Client: How does the starting antibody Fv sit on its target, an Enterococcus Activator of Hsp90 ATPase homologue 1/2-like C-terminal domain-containing protein?

Target: MKLYHQENKIFFQQELVIHTSVSKVWQLLTTTEGLAKWFPELDAEHLTEKNVLTFKADGFKAEMDVLAYDKPTYFKLMWDSGEISFRLKENIPNETNLDFLEILPDSFPNLYQDIAGWHYELRRLKGAAEGKEVIFTADCIKQKAEEMRRMMEEQRKLDK

Starting design: VH: QVQLVQSGAEVKKPGASVKVSCKVSGYTFTDYTVHWVRQAPGKGLEWMGGFNPGNGKSIYAQKFQGRVTMTEDTSTDTAYMELSSLRSEDTAVYYCATLWYDGGSPGYLGPWGRGTLVTVSS VL: QSALTQPPSASGSPGQSVTISCTGTSSRLYKWASYSWYQQHPGKAPKLMIYEDSKRPSGVPDRFSGSKSGNTASLTVSGLQAEDEADYYCSSSGWFFLPVVFGTGTKVTVL

A model of the two together, with the target as the first chain:
């Protein structure tokens, strides 16, 4: 895991090894049925037609523009005012490396909650791909967000 | 001191549009989003949307999609909310508020403008 | 329809306590959300009383306390005073870029 600040943006990078095929991981990222197993608020129904992924929650809907789509290895999209990307590589059968990158502007609302959320959602993706149940409490996410906030506050003090 | 100063009350006819302004002072305007919340007489608070300075886009509640436009003018540190095709049920006080974000804490709304009464009547 | 449900009213005598609930839908978004509470007197803008489930901003008396369990946030006003008579709104924000959601509101009456 890497977390750093550069040019008014925060960068979160996470690498995971997922014990399944790249095709299975790609399906989990790019289909509504796949997303429902780990990120149920996301909807891929308009991915091909409109080149968007849709976030839906209780009377709220946001479309995120797809910035790159290179099946089955690279998927990049807008994430509100930031962006996220997934790079996949299957080095041996049924072992896929995922390299995730999230880039958020300093003005991103709920910034550390979003990054901490992605930290745990990537583990849920891995669990879904491997047929394992992954459970996290709200306290785990809150503690991770606070940890990340403190790390970045310390870095900003040094930059002054 | 942070202040949000809203434009004055307006009376409109059904089918018209209204544009409410919210001038911000006391912080760097582009560091935070400005959100719009309305309250019909005797009713609760209803989030309408906000402007996101990181991508220059607005985020709207689904109920208002297609009728609302939220913009800003960084040369005057002023946010705008425009609501079109007005109906009598759009009669409300319209508030602007800053989504305050303090170093990794979840955001909350404040400070608030004093509100702008928009009355829609024939 | 708001996704956050509050009782429409609550009441207590001076010196007593009142607890107001705010319940989100069963969606995981509300279990993991951060909750705020706003007090609103007639004709005035809302005032922040609680943020991050249980924190008080400067100037808010410690008789206002907040808590959260699962998808339900609670505001307790202890030692009720006449000026506590107001409308109270919960609000959720924040896992991912979620928009602000307001509860249905509770009118508190001091008897």
């Amino acid at each position: 895991m890497k977390l750093y600040h550069q040019e008014n943006k925060i960068f979160f990078q996470q690498e995971l090894v997922i014990h399944t095929s790249v095709s299975k991981v790609w399906q989990l990222l790019t289909t509504t049925e796949g997303l429902a197993k780990w990120f149920p608020e996301l909807d891929a129904e308009h991915l091909t037609e409109k080149n968007v992924l849709t976030f839906k929650a209780d009377g709220f809907k946001a479309e995120m523009d797809v910035l790159a789509y290179d099946k089955p290895t690279y998927f990049k999209l807008m994430w509100d005012s930031g962006e996220i990307s997934f790079r996949l590589k299957e080095n041996i059968p049924n072992e896929t490396n995922l390299d995730f990158l999230e880039i958020l502007p300093d003005s991103f609302p709920n910034l550390y909650q979003d990054i901490a959320g992605w930290h745990y959602e990537l583990r849920r993706l891995k669990g879904a791909a491997e047929g394992k149940e992954v459970i996290f409490t709200a306290d785990c996410i809150k503690q991770k967000a606070e940890e990340m906030r403190r790390m970045m506050e310390e870095q900003r003090k040094l930059d002054k | 001191q942070v202040q949000l100063v809203q434009s004055g009350a307006e009376v409109k006819k059904p089918g018209a549009s209204v544009k409410v302004s919210c001038k911000v002072s006391g912080y760097t305007f582009t560091d935070y989003t400005v959100h719009w919340v309305r309250q019909a007489p005797g009713k609760g608070l209803e989030w309408m949307g906000g402007f996101n300075p990181g991508n220059g886009k607005s985020i709207y509640a689904q109920k208002f999609q297609g009728r609302v436009t939220m913009t800003e003018d960084t040369s005057t540190d002023t946010a705008y909310m425009e609501l079109s095709s007005l109906r009598s049920e759009d009669t409300a006080v319209y508030y602007c508020a800053t989504l305050w974000y303090d170093g990794g804490s979840p955001g909350y709304l404040g400070p608030w403008g004093r509100g702008t009464l928009v009355t829609v009547s024939s | 329809q708001s996704a956050l449900t509050q009782p429409p009213s609550a009441s207590g005598s001076p010196g007593q306590s009142v607890t107001i609930s705010c319940t989100g839908t069963s969606s995981r978004l509300y279990k993991w959300a951060s909750y705020s509470w706003y007090q609103q007197h007639p004709g005035k803008a809302p005032k922040l009383m609680i943020y991050e489930d249980s924190k008080r901003p400067s100037g808010v008396p410690d008789r206002f306390s907040g808590s959260k369990s699962g998808n339900t946030a609670s505001l307790t006003v202890s030692g009720l005073q006449a000026e506590d008579e107001a409308d109270y709104y919960c609000s959720s924000s924040g896992w991912f870029f979620l928009p602000v959601v307001f509860g249905t509101g509770t009118k508190v009456t001091v008897l």

Consultant: CDR-L3 lies against aromatic target residues, including F55, F60 and W79. CDR-L1 meets E41 and D58, CDR-H2 meets S81, and CDR-H3 runs along P109, N110 and Q113. Antibody residues are labelled heavy or light and numbered sequentially along each chain; the rest are the target's. All structures and outcomes here are a model's predictions, plausible but unverified by measurement.

Client: Predict the consequence of heavy K57R + light S93A for target engagement.

Consultant: Probably stronger engagement. In CDR-H2, heavy K57 only grazes D65, whereas arginine makes a salt bridge and backbone hydrogen bond with D80 and rests on S81. Light S93A, in CDR-L3, gives up a faint touch on N110. Either replacement could be responsible, and both enter the current lead.

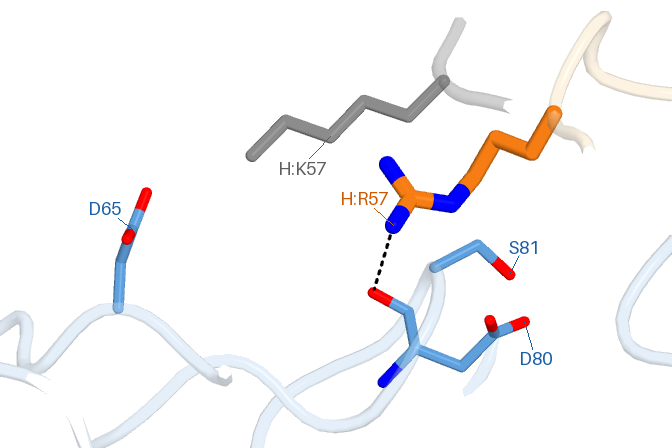
Heavy K57R near D65, D80 and S81, with the old side chain gray, the new one orange and target residues blue. Dashes in these pictures mark polar contacts in a single prediction; only those that persist from model to model count as bonds in the text.

Client: Should I expect heavy N52L + heavy G104R to boost binding?

Consultant: No, expect a steep decline. Heavy N52L, in CDR-H2, trades a hydrogen bond to the S107 backbone for simple packing. In CDR-H3, arginine reaches E146 and R149, which glycine only brushes, but puts two positive charges together. Either could hurt.

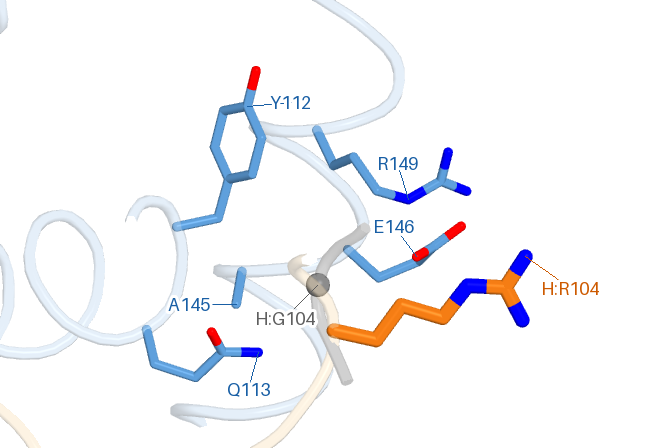
Heavy G104R with Y112, Q113, A145, E146 and R149.

Client: Is the effect of light F96Q on affinity positive, negative, or null?

Consultant: Strongly negative, by prediction. This CDR-L3 phenylalanine nestles among F39, W79, D114, G117, W118 and E121. Glutamine keeps only W79 and D114, suggesting that a flexible chain fills the pocket less well than a flat ring.

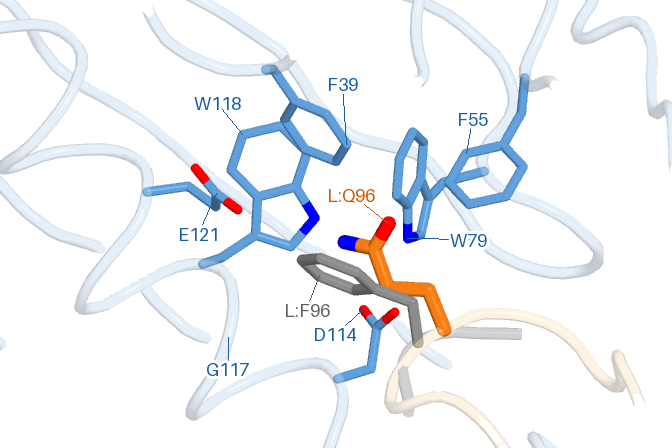
Light F96Q amid F39, F55, W79, D114, G117, W118 and E121.

Client: Is binding worse or better with heavy N55Q?

Consultant: Predicted to be worse. The longer CDR-H2 side chain swaps a hydrogen bond with S81 for one with the D80 backbone, while heavy N52 loses its bond to S107. The extra length may unsettle the loop.

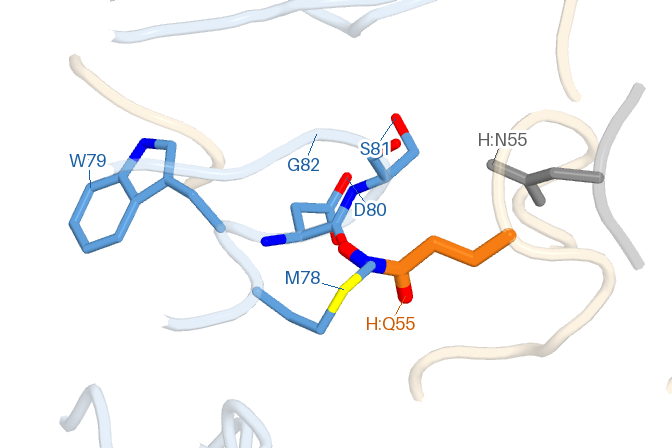
Heavy N55Q beside target residues M78 through G82, with the old binder laid onto the new pose.

Client: What would heavy P106G + light L29V do to engagement?

Consultant: Probably weaken it. Heavy P106 packs against Q113, where glycine offers a backbone hydrogen bond instead. In CDR-L1, valine keeps leucine's contact with E41. Losing proline's rigidity may loosen CDR-H3, though this step cannot separate the replacements.

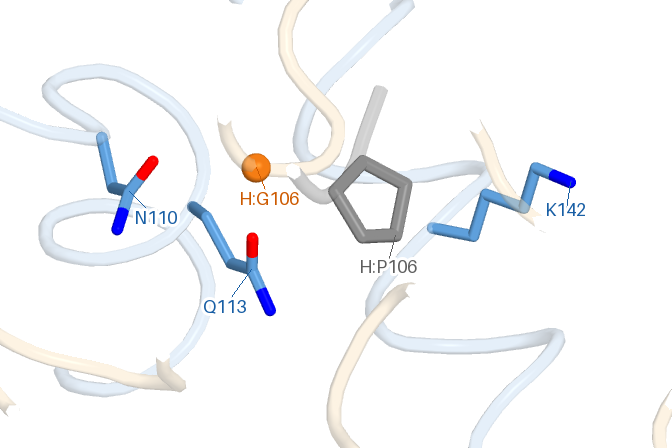
Heavy P106G with N110, Q113 and K142.

Client: Should I expect a boost from light F96H?

Consultant: Yes, a large boost is likely. Histidine retains phenylalanine's packing against F39, W79, G117 and W118, and adds hydrogen bonds to D114 and E121. This aromatic pocket with acidic edges seems to suit a polar ring; glutamine offers polarity without the shape. The replacement joins the current lead.

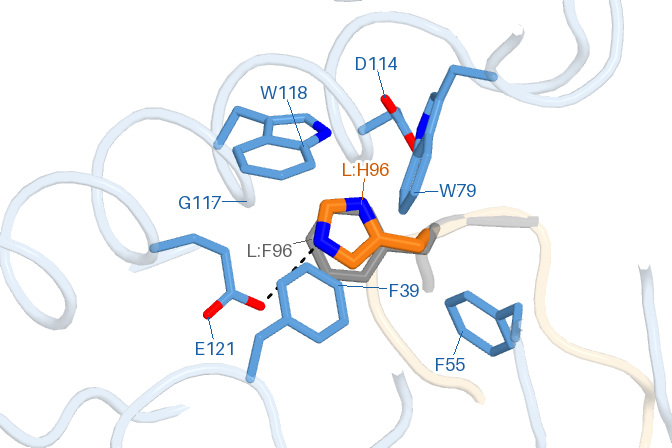
Light F96H amid F39, F55, W79, D114, G117, W118 and E121.

Client: Is heavy G103S positive, negative, or null for affinity?

Consultant: Predicted to be sharply negative. Glycine here barely meets Y112, E146 and R149, and serine skims only Y112. Nearby, heavy G104 loses backbone hydrogen bonds to Q113 and E146, and heavy P106 leaves K142. CDR-H3 may need a bend that glycine permits.

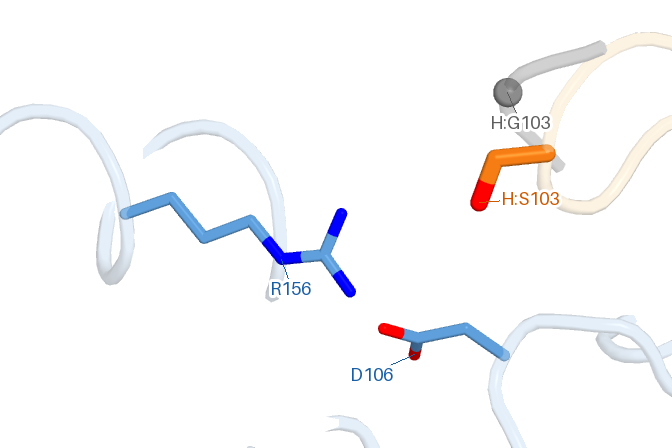
Heavy G103S with target D106 and R156, the old binder laid onto the new pose.

Client: Is binding worse or better with heavy G107S + light L98I?

Consultant: Much worse, the model suggests. Serine hydrogen-bonds to N110, which glycine only grazes, and isoleucine keeps leucine's contact with F55. However, heavy Y101 loses its bond to N110, and heavy R57 its salt bridge. Those losses may outweigh the gain, but neither replacement can be singled out.

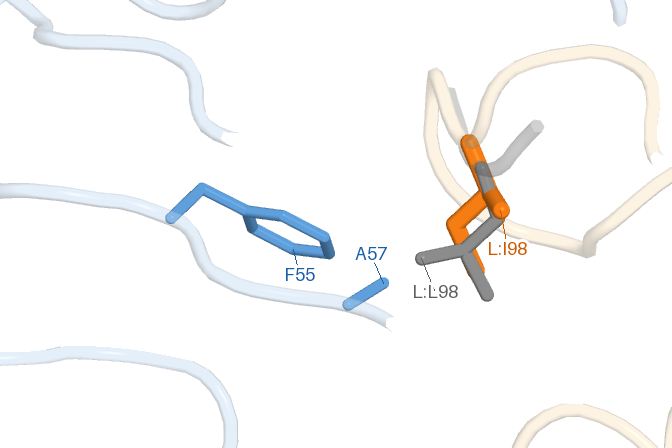
Light L98I beside F55 and A57.

Client: Predict how light F97S affects engagement.

Consultant: Probably far weaker engagement. This CDR-L3 phenylalanine contacts F55, F60, M64, W79, D80 and F108. With serine, no reliable placement emerges, so new contacts cannot be described. Presumably a small polar group leaves this greasy hollow unfilled.

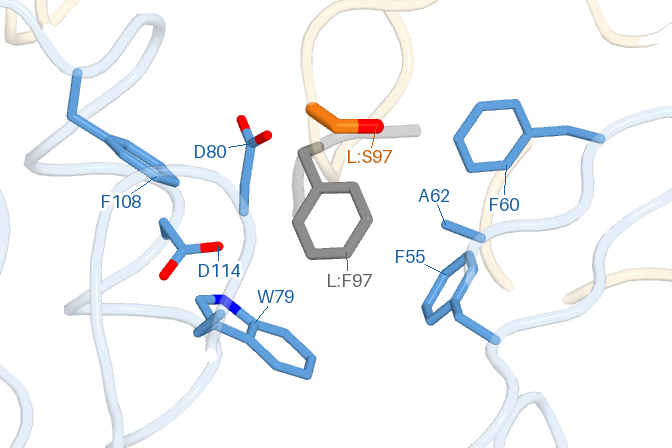
Light F97S with F55, F60, A62, W79, D80, F108 and D114.

Client: Should heavy Y101Q + light L29I boost binding?

Consultant: No, expect a large decline. In CDR-H3, glutamine preserves tyrosine's backbone hydrogen bond to N110 but not its packing on P109. Isoleucine, like leucine, touches E41 and A57. The heavy R57 salt bridge also disappears. The missing ring is a plausible cause, though it is not tested alone.

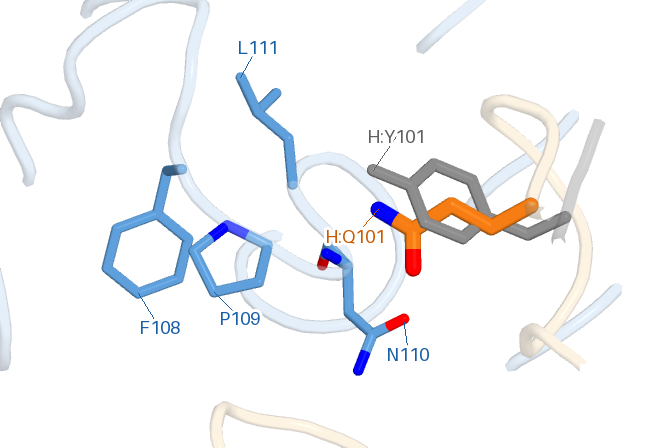
Heavy Y101Q beside F108, P109, N110 and L111.

Client: Is the effect of light F97L positive, negative, or null?

Consultant: The computed effect is strongly negative. Leucine still reaches F55, M64, W79 and D80, but misses F60 and F108. Taken with serine, this suggests that the hollow needs a broad aromatic ring, beyond mere hydrophobicity.

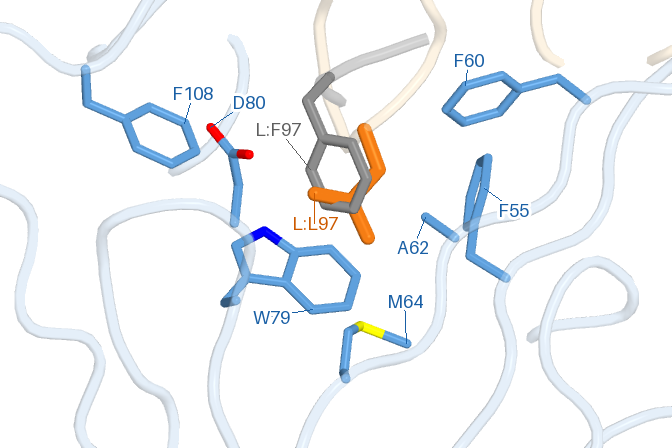
Light F97L among F55, F60, A62, M64, W79, D80 and F108.

Client: Is binding worse or better with heavy S105Q?

Consultant: Likely much worse. The serine's backbone hydrogen-bonds to N110; glutamine loses that bond and merely brushes E146. Heavy N52 and heavy R57 also lose polar contacts, so extra bulk in CDR-H3 may shift the whole heavy chain.

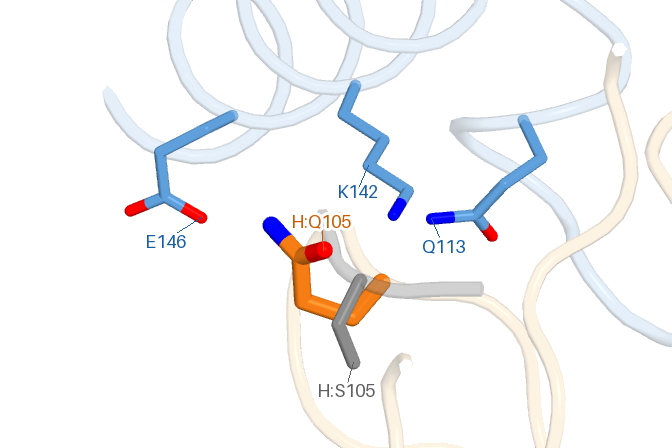
Heavy S105Q with Q113, K142 and E146.

Client: What do you predict for engagement with light W95E?

Consultant: Probably a severe weakening. This CDR-L3 tryptophan lies against G117, F136 and I141, and hydrogen-bonds to E121 and the D114 backbone. Glutamate scarcely reaches Q113 and I141. It covers less surface, and its charge is probably unwelcome near D114 and E121.

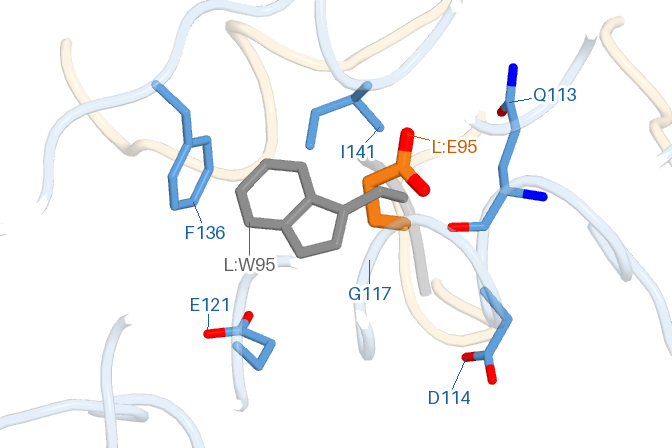
Light W95E with Q113, D114, G117, E121, F136 and I141.

Client: Should I expect light P99Y to boost binding?

Consultant: Yes, a boost is likely. Proline at this CDR-L3 position touches only F60, while tyrosine spans F55, A57 and F60, plausibly covering more hydrophobic surface. CDR-H3 also rearranges its backbone hydrogen bonds, gaining some and losing others. The replacement is carried forward.

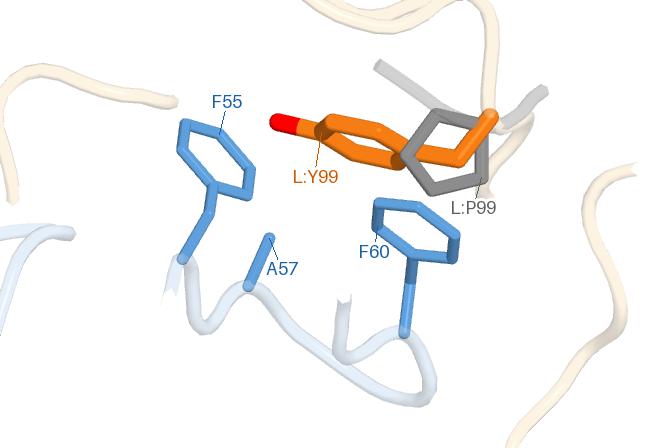
Light P99Y against F55, A57 and F60.

Client: Which design is best overall?

Consultant: The one combining heavy K57R + light S93A + light F96H + light P99Y. It is predicted to bind far better than the start, with a confidently modelled interface.

Final design: VH: QVQLVQSGAEVKKPGASVKVSCKVSGYTFTDYTVHWVRQAPGKGLEWMGGFNPGNGRSIYAQKFQGRVTMTEDTSTDTAYMELSSLRSEDTAVYYCATLWYDGGSPGYLGPWGRGTLVTVSS VL: QSALTQPPSASGSPGQSVTISCTGTSSRLYKWASYSWYQQHPGKAPKLMIYEDSKRPSGVPDRFSGSKSGNTASLTVSGLQAEDEADYYCSSAGWHFLYVVFGTGTKVTVL

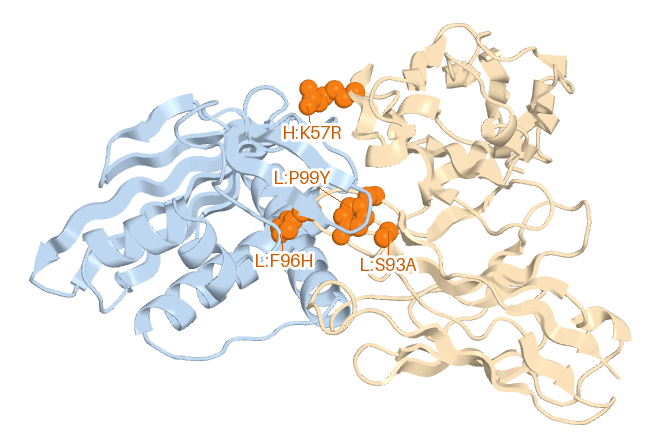
The final complex, with the target pale blue, the binder pale orange and side chains differing from the start as orange spheres.

Client: So what does this target want from a binder?

Consultant: The predictions favor a ring-rich CDR-L3: tryptophan at light 95 against F136 and I141, histidine at light 96 bonding to D114 and E121, phenylalanine at light 97 among F55, F60 and W79, and tyrosine at light 99.

Around that core, they support arginine at heavy 57 facing D80, though it is tested only in a pair, and asparagine at heavy 55. CDR-H3 fares best with glycine at heavy 103 and serine at heavy 105, using its backbone to bond with N110 and R149.

They argue against removing the rings at light 95 to 97, placing negative charge near D114 and E121, or enlarging the small CDR-H3 residues. An added hydrogen bond is no guarantee of improvement when neighboring contacts are lost.